The target is the DUF480 domain-containing protein from Enterobacteriaceae.

Target sequence: MNQRSLTPLEARVLAVLVEKESTVPDSYPLSANALTAGCNQKTARDPVMDVSEAEVLAAVEELKALH

Starting nanobody, numbered sequentially along its chain: QVQLQESGGGLVQAGGSLRLSCAASGNTLLISYMGWYRQAPGKERELVASITRSGRTEYADSVKGRFTISRDNAKNTVYLQMNSLKPEDTAVYYCAALIYNPGTTPPLSESDFDYWGQGTQVTVSS

Predicted complex (target, then binder):
Amino acid sequence: MNQRSLTPLEARVLAVLVEKESTVPDSYPLSANALTAGCNQKTARDPVMDVSEAEVLAAVEELKALH
Amino acid sequence: QVQLQESGGGLVQAGGSLRLSCAASGNTLLISYMGWYRQAPGKERELVASITRSGRTEYADSVKGRFTISRDNAKNTVYLQMNSLKPEDTAVYYCAALIYNPGTTPPLSESDFDYWGQGTQVTVSS
């Protein structure tokens, strides 16, 4: 399987997971809805994104497939 | 796509200590939980301890106060410090890792863990 650079959404997903794991431990694992909301957060995000839950979950699956 | 390698098992006298290590390699980006299960001869595999990436821990009642799980996220390695060992702690100890899955909820079950090590034998003699 080919190794490659992360897409912007994949990078955002990882950043949100790391952030929320350290700040909201009682709600871990982060739900699909909460992860999507974190990716689309209007503050502390550059760029601001507006992605669907389906796109976020697809990015999670791509991250799982990396070597 | 994740490989888990246990080390640190062995033979120890009752009252002694051992430290187990489990190093994760491969695609570790989405590992969220790591933990230790054990299986004694003739018994079902049981959770010993688990830890999240943020450091939140859970222990089986039978090991509380004696065992400590810890995690070095930079090394993708989990440790199990086992003190005051008893003969009933004799088992094969397996490292396990859970990949982030938005459908998984606590309490975790054995079937939630995606990757397993080959196991390391711990034998506590009286």

All structures and binding outcomes here are computed, not measured.

## Variant 1

What do S32G, Y33M, R53E and P102E do to the starting nanobody, the first template?

Prediction: Computed binding goes down. In the template, S32 and Y33 rest against target Y28, R53 forms a salt bridge with target E21, and P102 meets target S31, A32 and L57. The variant cannot be placed reliably. Repulsion between the new E53 and target E21 may contribute, though any of the changes could be responsible.

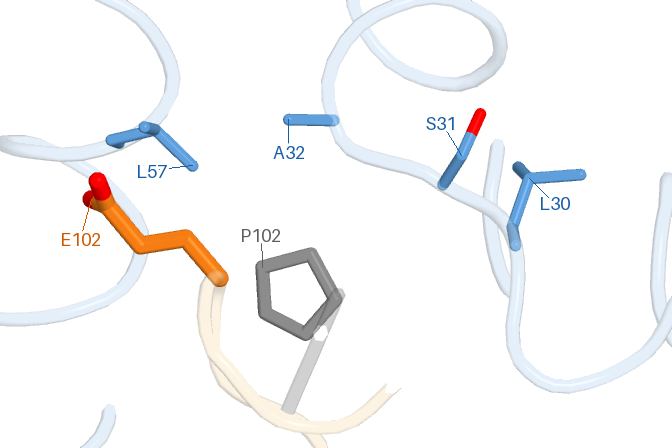
P102E, overlaid on the template's pose near target L30, S31, A32 and L57, with the old side chain gray, the new orange and the target blue. Only one of the repeated predictions is pictured each time, with dashes for its possible hydrogen bonds; the text follows the consensus of the predictions, so the two can differ.

## Variant 2

What happens with N27D alone?

Prediction: Predicted affinity falls. The template's N27 hydrogen-bonds to the backbone of target L63, K64 and L66, while the variant has no dependable pose. Aspartate lacks asparagine's hydrogen-bond donor, which may matter in this template.

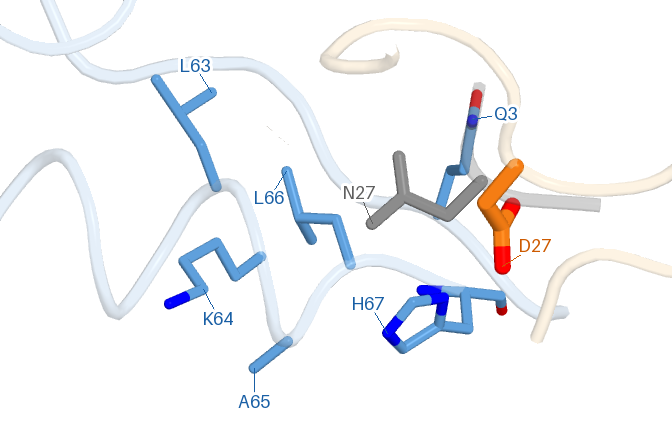
N27D beside target Q3 and L63 through H67.

## Variant 3

How do N27E, L29F, L30W and S54P fare together?

Prediction: This is a better predicted binder, and it becomes the template. E27 trades asparagine's backbone hydrogen bonds for contact with target H67, so an acid is tolerated here in this combination. F29 keeps target L14 and adds V18. W30 shifts from target L14 to L17 while holding L63 and K64. P54 loses serine's hydrogen bond to the target E21 backbone but rests against E21, P25 and Y28.

Elsewhere, T52 and R53 gain contact with target Y28, and Y100 gains a backbone hydrogen bond to target K64. The binder's I99, Y100 and P102 lose their packing against target K64, L35 and S31, respectively. Broader nonpolar coverage plausibly outweighs the losses, but no single change can take the credit.

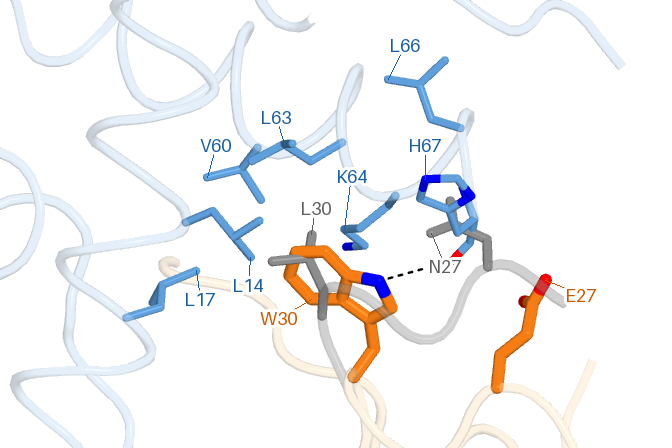
L30W and N27E among target L14, L17, L63, K64 and H67.

## Variant 4

What does F29V do to this template?

Prediction: Computed binding drops steeply. F29 spans L14 and V18 on a target helix, and with valine no reliable complex emerges. The short, branched side chain probably cannot cover that hydrophobic patch.

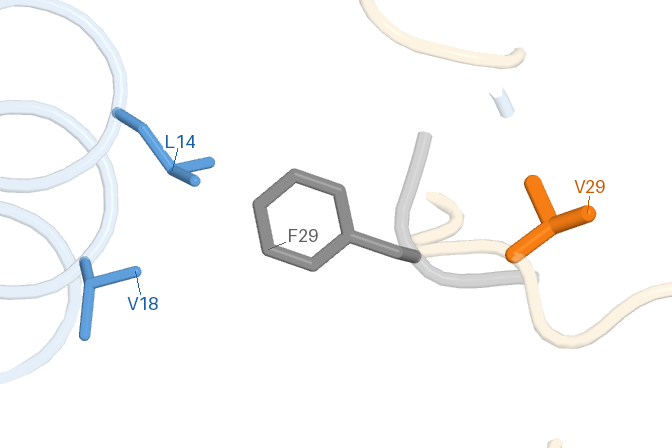
F29V overlaid on the template's pose, with target L14 and V18.

## Variant 5

What follows from I31M, S32R, Y33L and Y100F?

Prediction: By the model, this variant is much less likely to bind. In the template, I31 grazes target Y28, S32 lies against it, and Y33 meets target P29. Y100 sits among target L17, P29, L30 and V60, hydrogen-bonding to the backbone of that L30. The variant's placement is uncertain. Losing the Y100 hydroxyl and crowding position 32 are both possible causes.

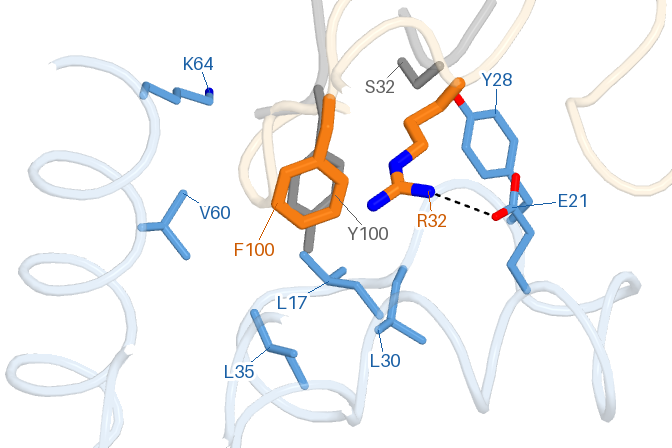
Y100F and S32R near target L17, E21, Y28, L30 and V60.

## Variant 6

How does the template respond to W30D, R56S, Y100V and P102M?

Prediction: Predicted affinity falls sharply, and no clear pose remains. The changes strip the rings of W30 and Y100 from around target L17, shorten R56, which hydrogen-bonds to the backbone of target D26 and Y28, and replace the proline against target A32, L57 and V60. Lost hydrophobic packing is a likely contributor.

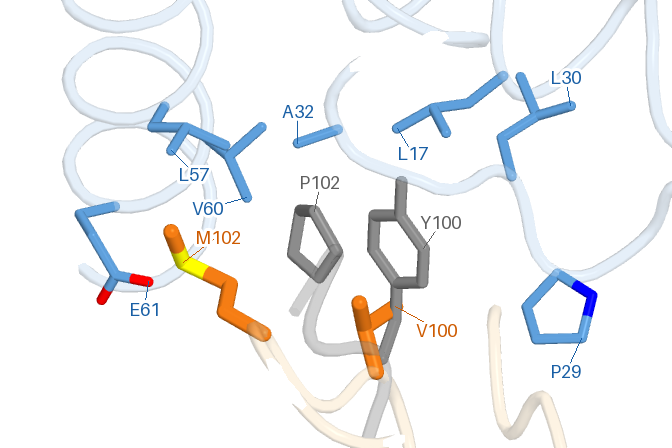
P102M and Y100V overlaid on the template's pose, near target L17, L30, A32, L57 and V60.

## Variant 7

What about F29S, T52A, P54I and P102Y?

Prediction: The result is a far poorer predicted binder. The template's F29 covers target L14 and V18, T52 and P54 adjoin target Y28, and P102 shares a backbone hydrogen bond with target A32. None of the new contacts can be trusted. Serine at 29 fits the idea that small side chains leave the patch uncovered, though tyrosine may also crowd position 102.

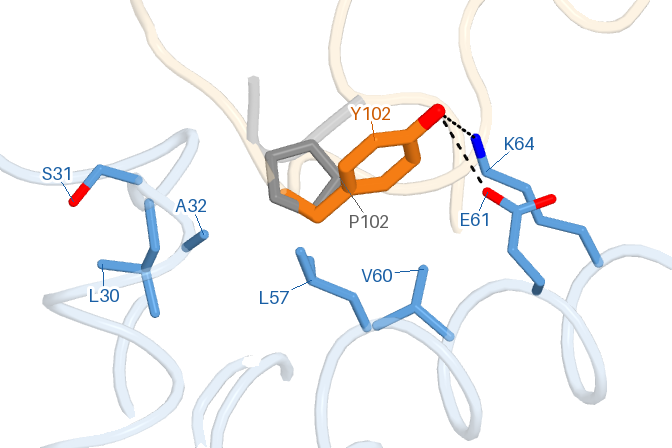
P102Y beside target A32, L57, V60 and E61.

## Variant 8

Where do W30Y, I31P, P54R and I99A lead?

Prediction: Computed binding goes far down, with no convincing complex. The template's I31 and I99 only brush target Y28 and K64, respectively, whereas W30 and P54 fit closely against the target. Disturbing those fits could explain the loss, as could a proline distorting the binder's CDR1 loop.

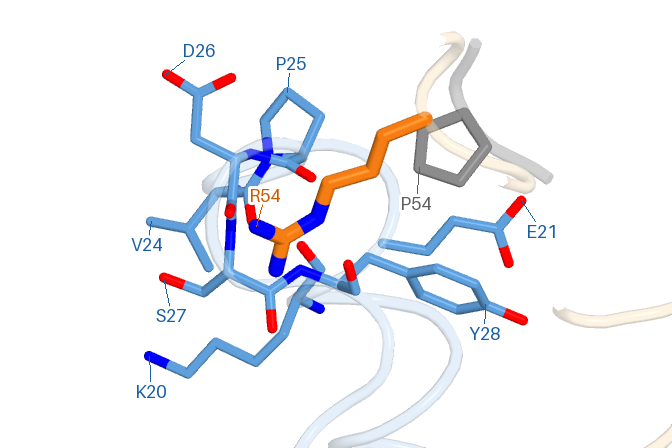
P54R overlaid on the template's pose, near target E21, P25 and Y28.

## Variant 9

What is the effect of E27N, W30L, Y33T and T52S?

Prediction: Predicted affinity falls a long way. Positions 27 and 30 return to their starting residues, while the side chains meeting target P29 and Y28 shrink. The model finds no dependable arrangement, perhaps because packing thins in several places at once.

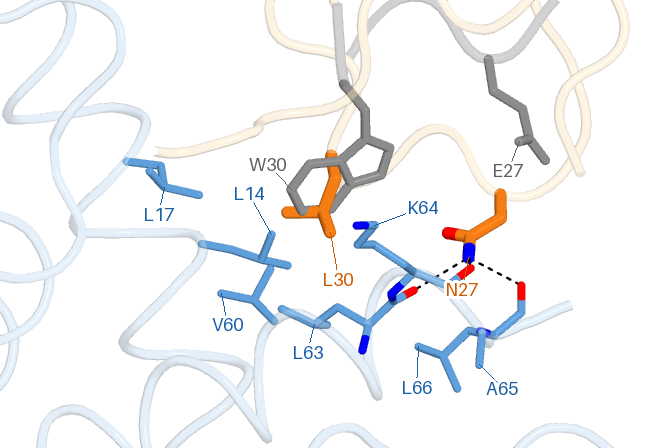
W30L and E27N among target L14, L17, L63, K64 and L66.

## Variant 10

What does Y100H do on its own?

Prediction: It makes a much poorer predicted binder, with no settled pose. Histidine is shorter and more polar than tyrosine. It probably suits target L17, P29, L30 and V60 less well and cannot reach the target L30 backbone as the hydroxyl does.

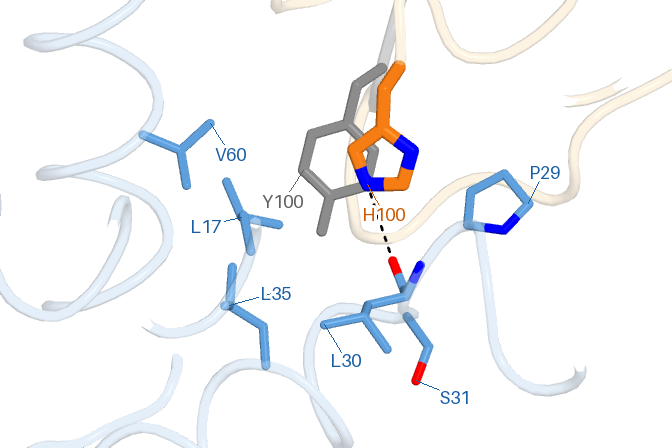
Y100H among target L17, P29, L30, L35 and V60.

## Variant 11

How do F29L, W30L, P54A and F113Y fare?

Prediction: Binding becomes far less likely, by the model. The binder loses its rings against target L14, V18, L17 and L63, plus the proline beside target P25, and cannot be positioned with confidence. F113 has no consistent target contact, so the other changes are likelier causes.

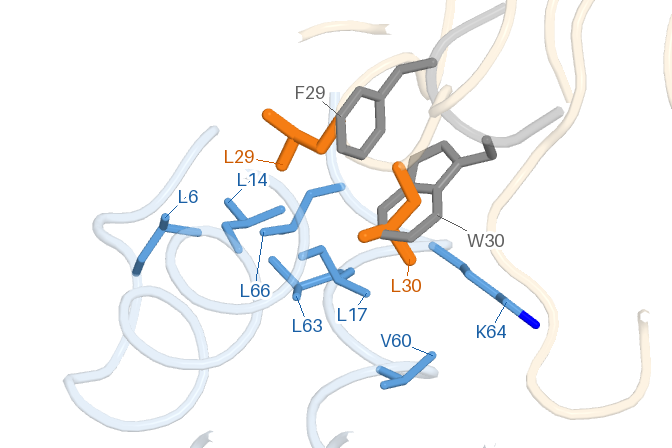
W30L and F29L near target L14, L17, L63 and K64.

## Variant 12

What comes of W30L, Y33R, P54A and S109G?

Prediction: Computed binding declines heavily, leaving the pose unresolved. S109 makes no lasting contact, but W30, Y33 and P54 all engage the target. Smaller side chains at 30 and 54, or a charge beside target P29, may undermine that packing.

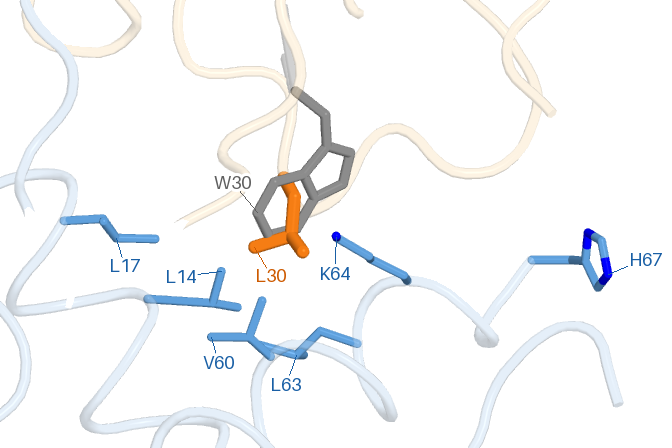
W30L beside target L14, L17, V60, L63 and K64.

## Variant 13

What happens with I31F, S32R, R53Y and P102V?

Prediction: Predicted affinity drops greatly, and the new contacts are unclear. R53Y removes the charge that pairs with target E21, positions 31 and 32 grow beside target Y28, and P102V relaxes the backbone near target A32. Their effects cannot be separated.

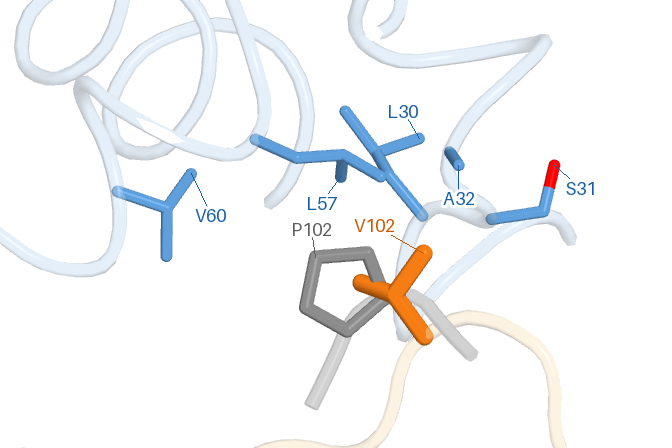
P102V overlaid on the template's pose, near target A32, L57 and V60.

## Variant 14

What does S109K do alone?

Prediction: Computed binding goes up, and the change joins the template. Neither serine nor lysine at this CDR3 position touches the target consistently, so the contacts do not explain the gain.

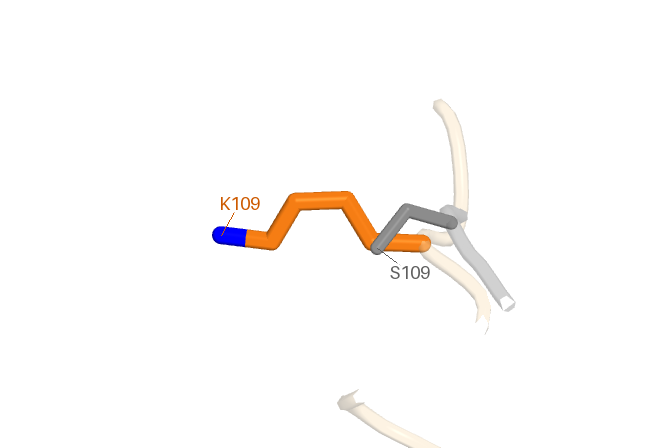
S109K, with no target residue close enough to draw.

## Variant 15

How does P106Y fare?

Prediction: Predicted affinity rises, and this variant becomes the template. P106, in CDR3, has no stable contact in the preceding template, and Y106 only skims target P29. So faint a contact offers little explanation.

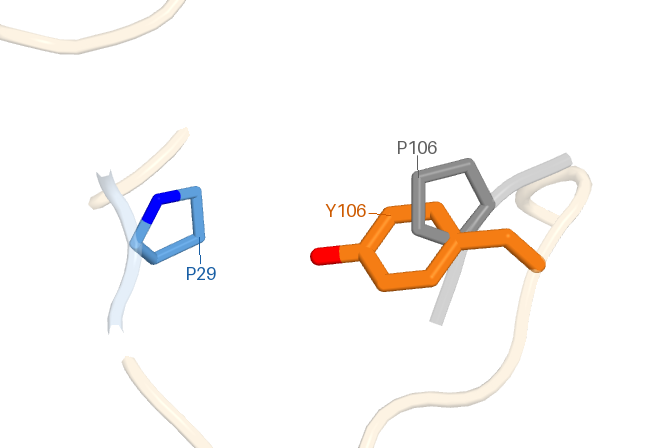
P106Y beside target P29.

## Variant 16

What is the effect of Y100S?

Prediction: This is a far poorer predicted binder. In the template, Y100 nestles among target L17, P29, L30, L35 and V60, while the variant has no reliable placement. Serine keeps a hydroxyl but presumably lacks both the reach and the nonpolar surface.

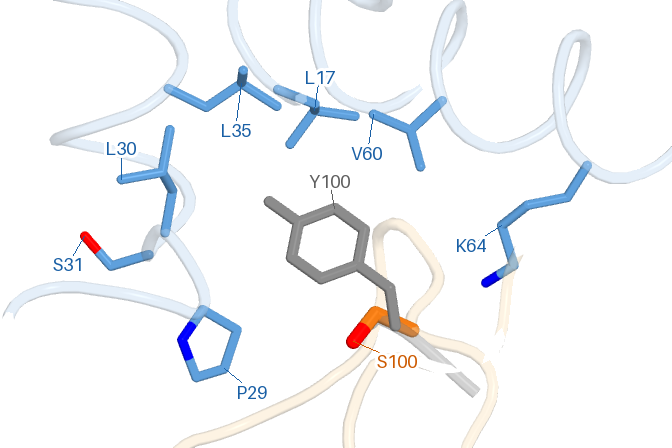
Y100S overlaid on the template's pose, among target L17, P29, L30, L35 and V60.

## Variant 17

What follows from R53V?

Prediction: Computed binding falls markedly, with no trustworthy pose. R53 pairs with target E21 and leans on target Y28. Valine cannot form the salt bridge and is probably too short to preserve the packing.

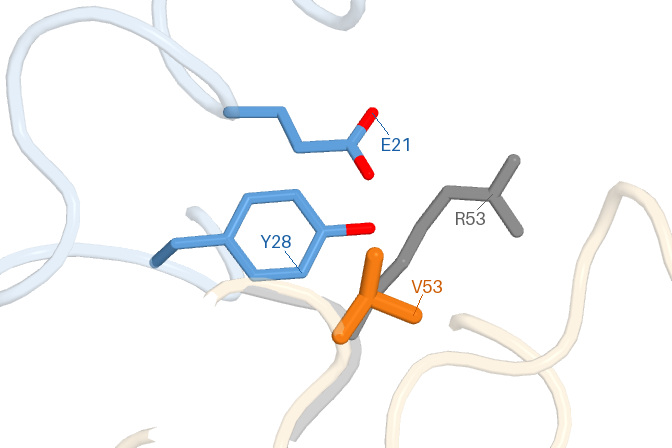
R53V beside target E21 and Y28.

## What the predictions favor

The best design is variant 15, a far better predicted binder than the start, though its modelled interface is only moderately confident. It carries N27E, L29F, L30W, S54P, P106Y and S109K.

Its sequence: QVQLQESGGGLVQAGGSLRLSCAASGETFWISYMGWYRQAPGKERELVASITRPGRTEYADSVKGRFTISRDNAKNTVYLQMNSLKPEDTAVYYCAALIYNPGTTYPLKESDFDYWGQGTQVTVSS

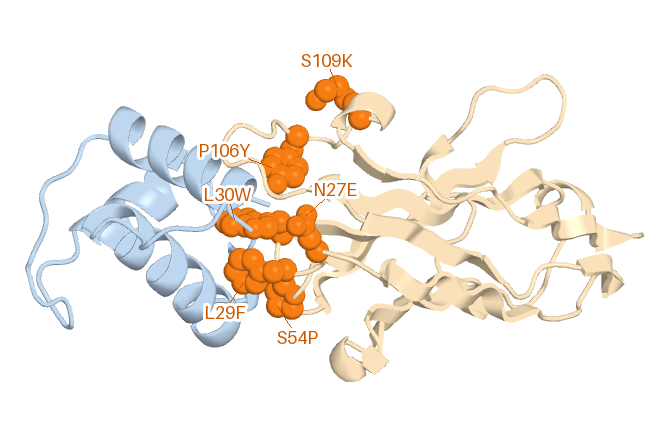
The whole complex, with the target pale blue, the binder pale orange and side chains that differ from the start as orange spheres.

The predictions favor aromatic side chains on the target's hydrophobic helix surfaces, supported by well-placed polar contacts. Single changes give the clearest evidence for three binder positions: phenylalanine at 29 over target L14 and V18, a long, positive arginine at 53 against target E21, and tyrosine at 100 combining hydrophobic packing with a hydrogen bond to the target L30 backbone.

Other preferences rest on contacts and combined changes. They include a large ring at 30 against target L17, L63 and K64, compact S32, T52 and P54 around target Y28, and P102 against target A32, L57 and V60. Y33 covers target P29, while E27 hydrogen-bonds to target H67 and R56 to the backbone of target D26 and Y28. Y106 and K109 are favored for unclear reasons. The predictions argue against shrinking the aromatic anchors, making them more polar, or giving up the arginine that faces target E21.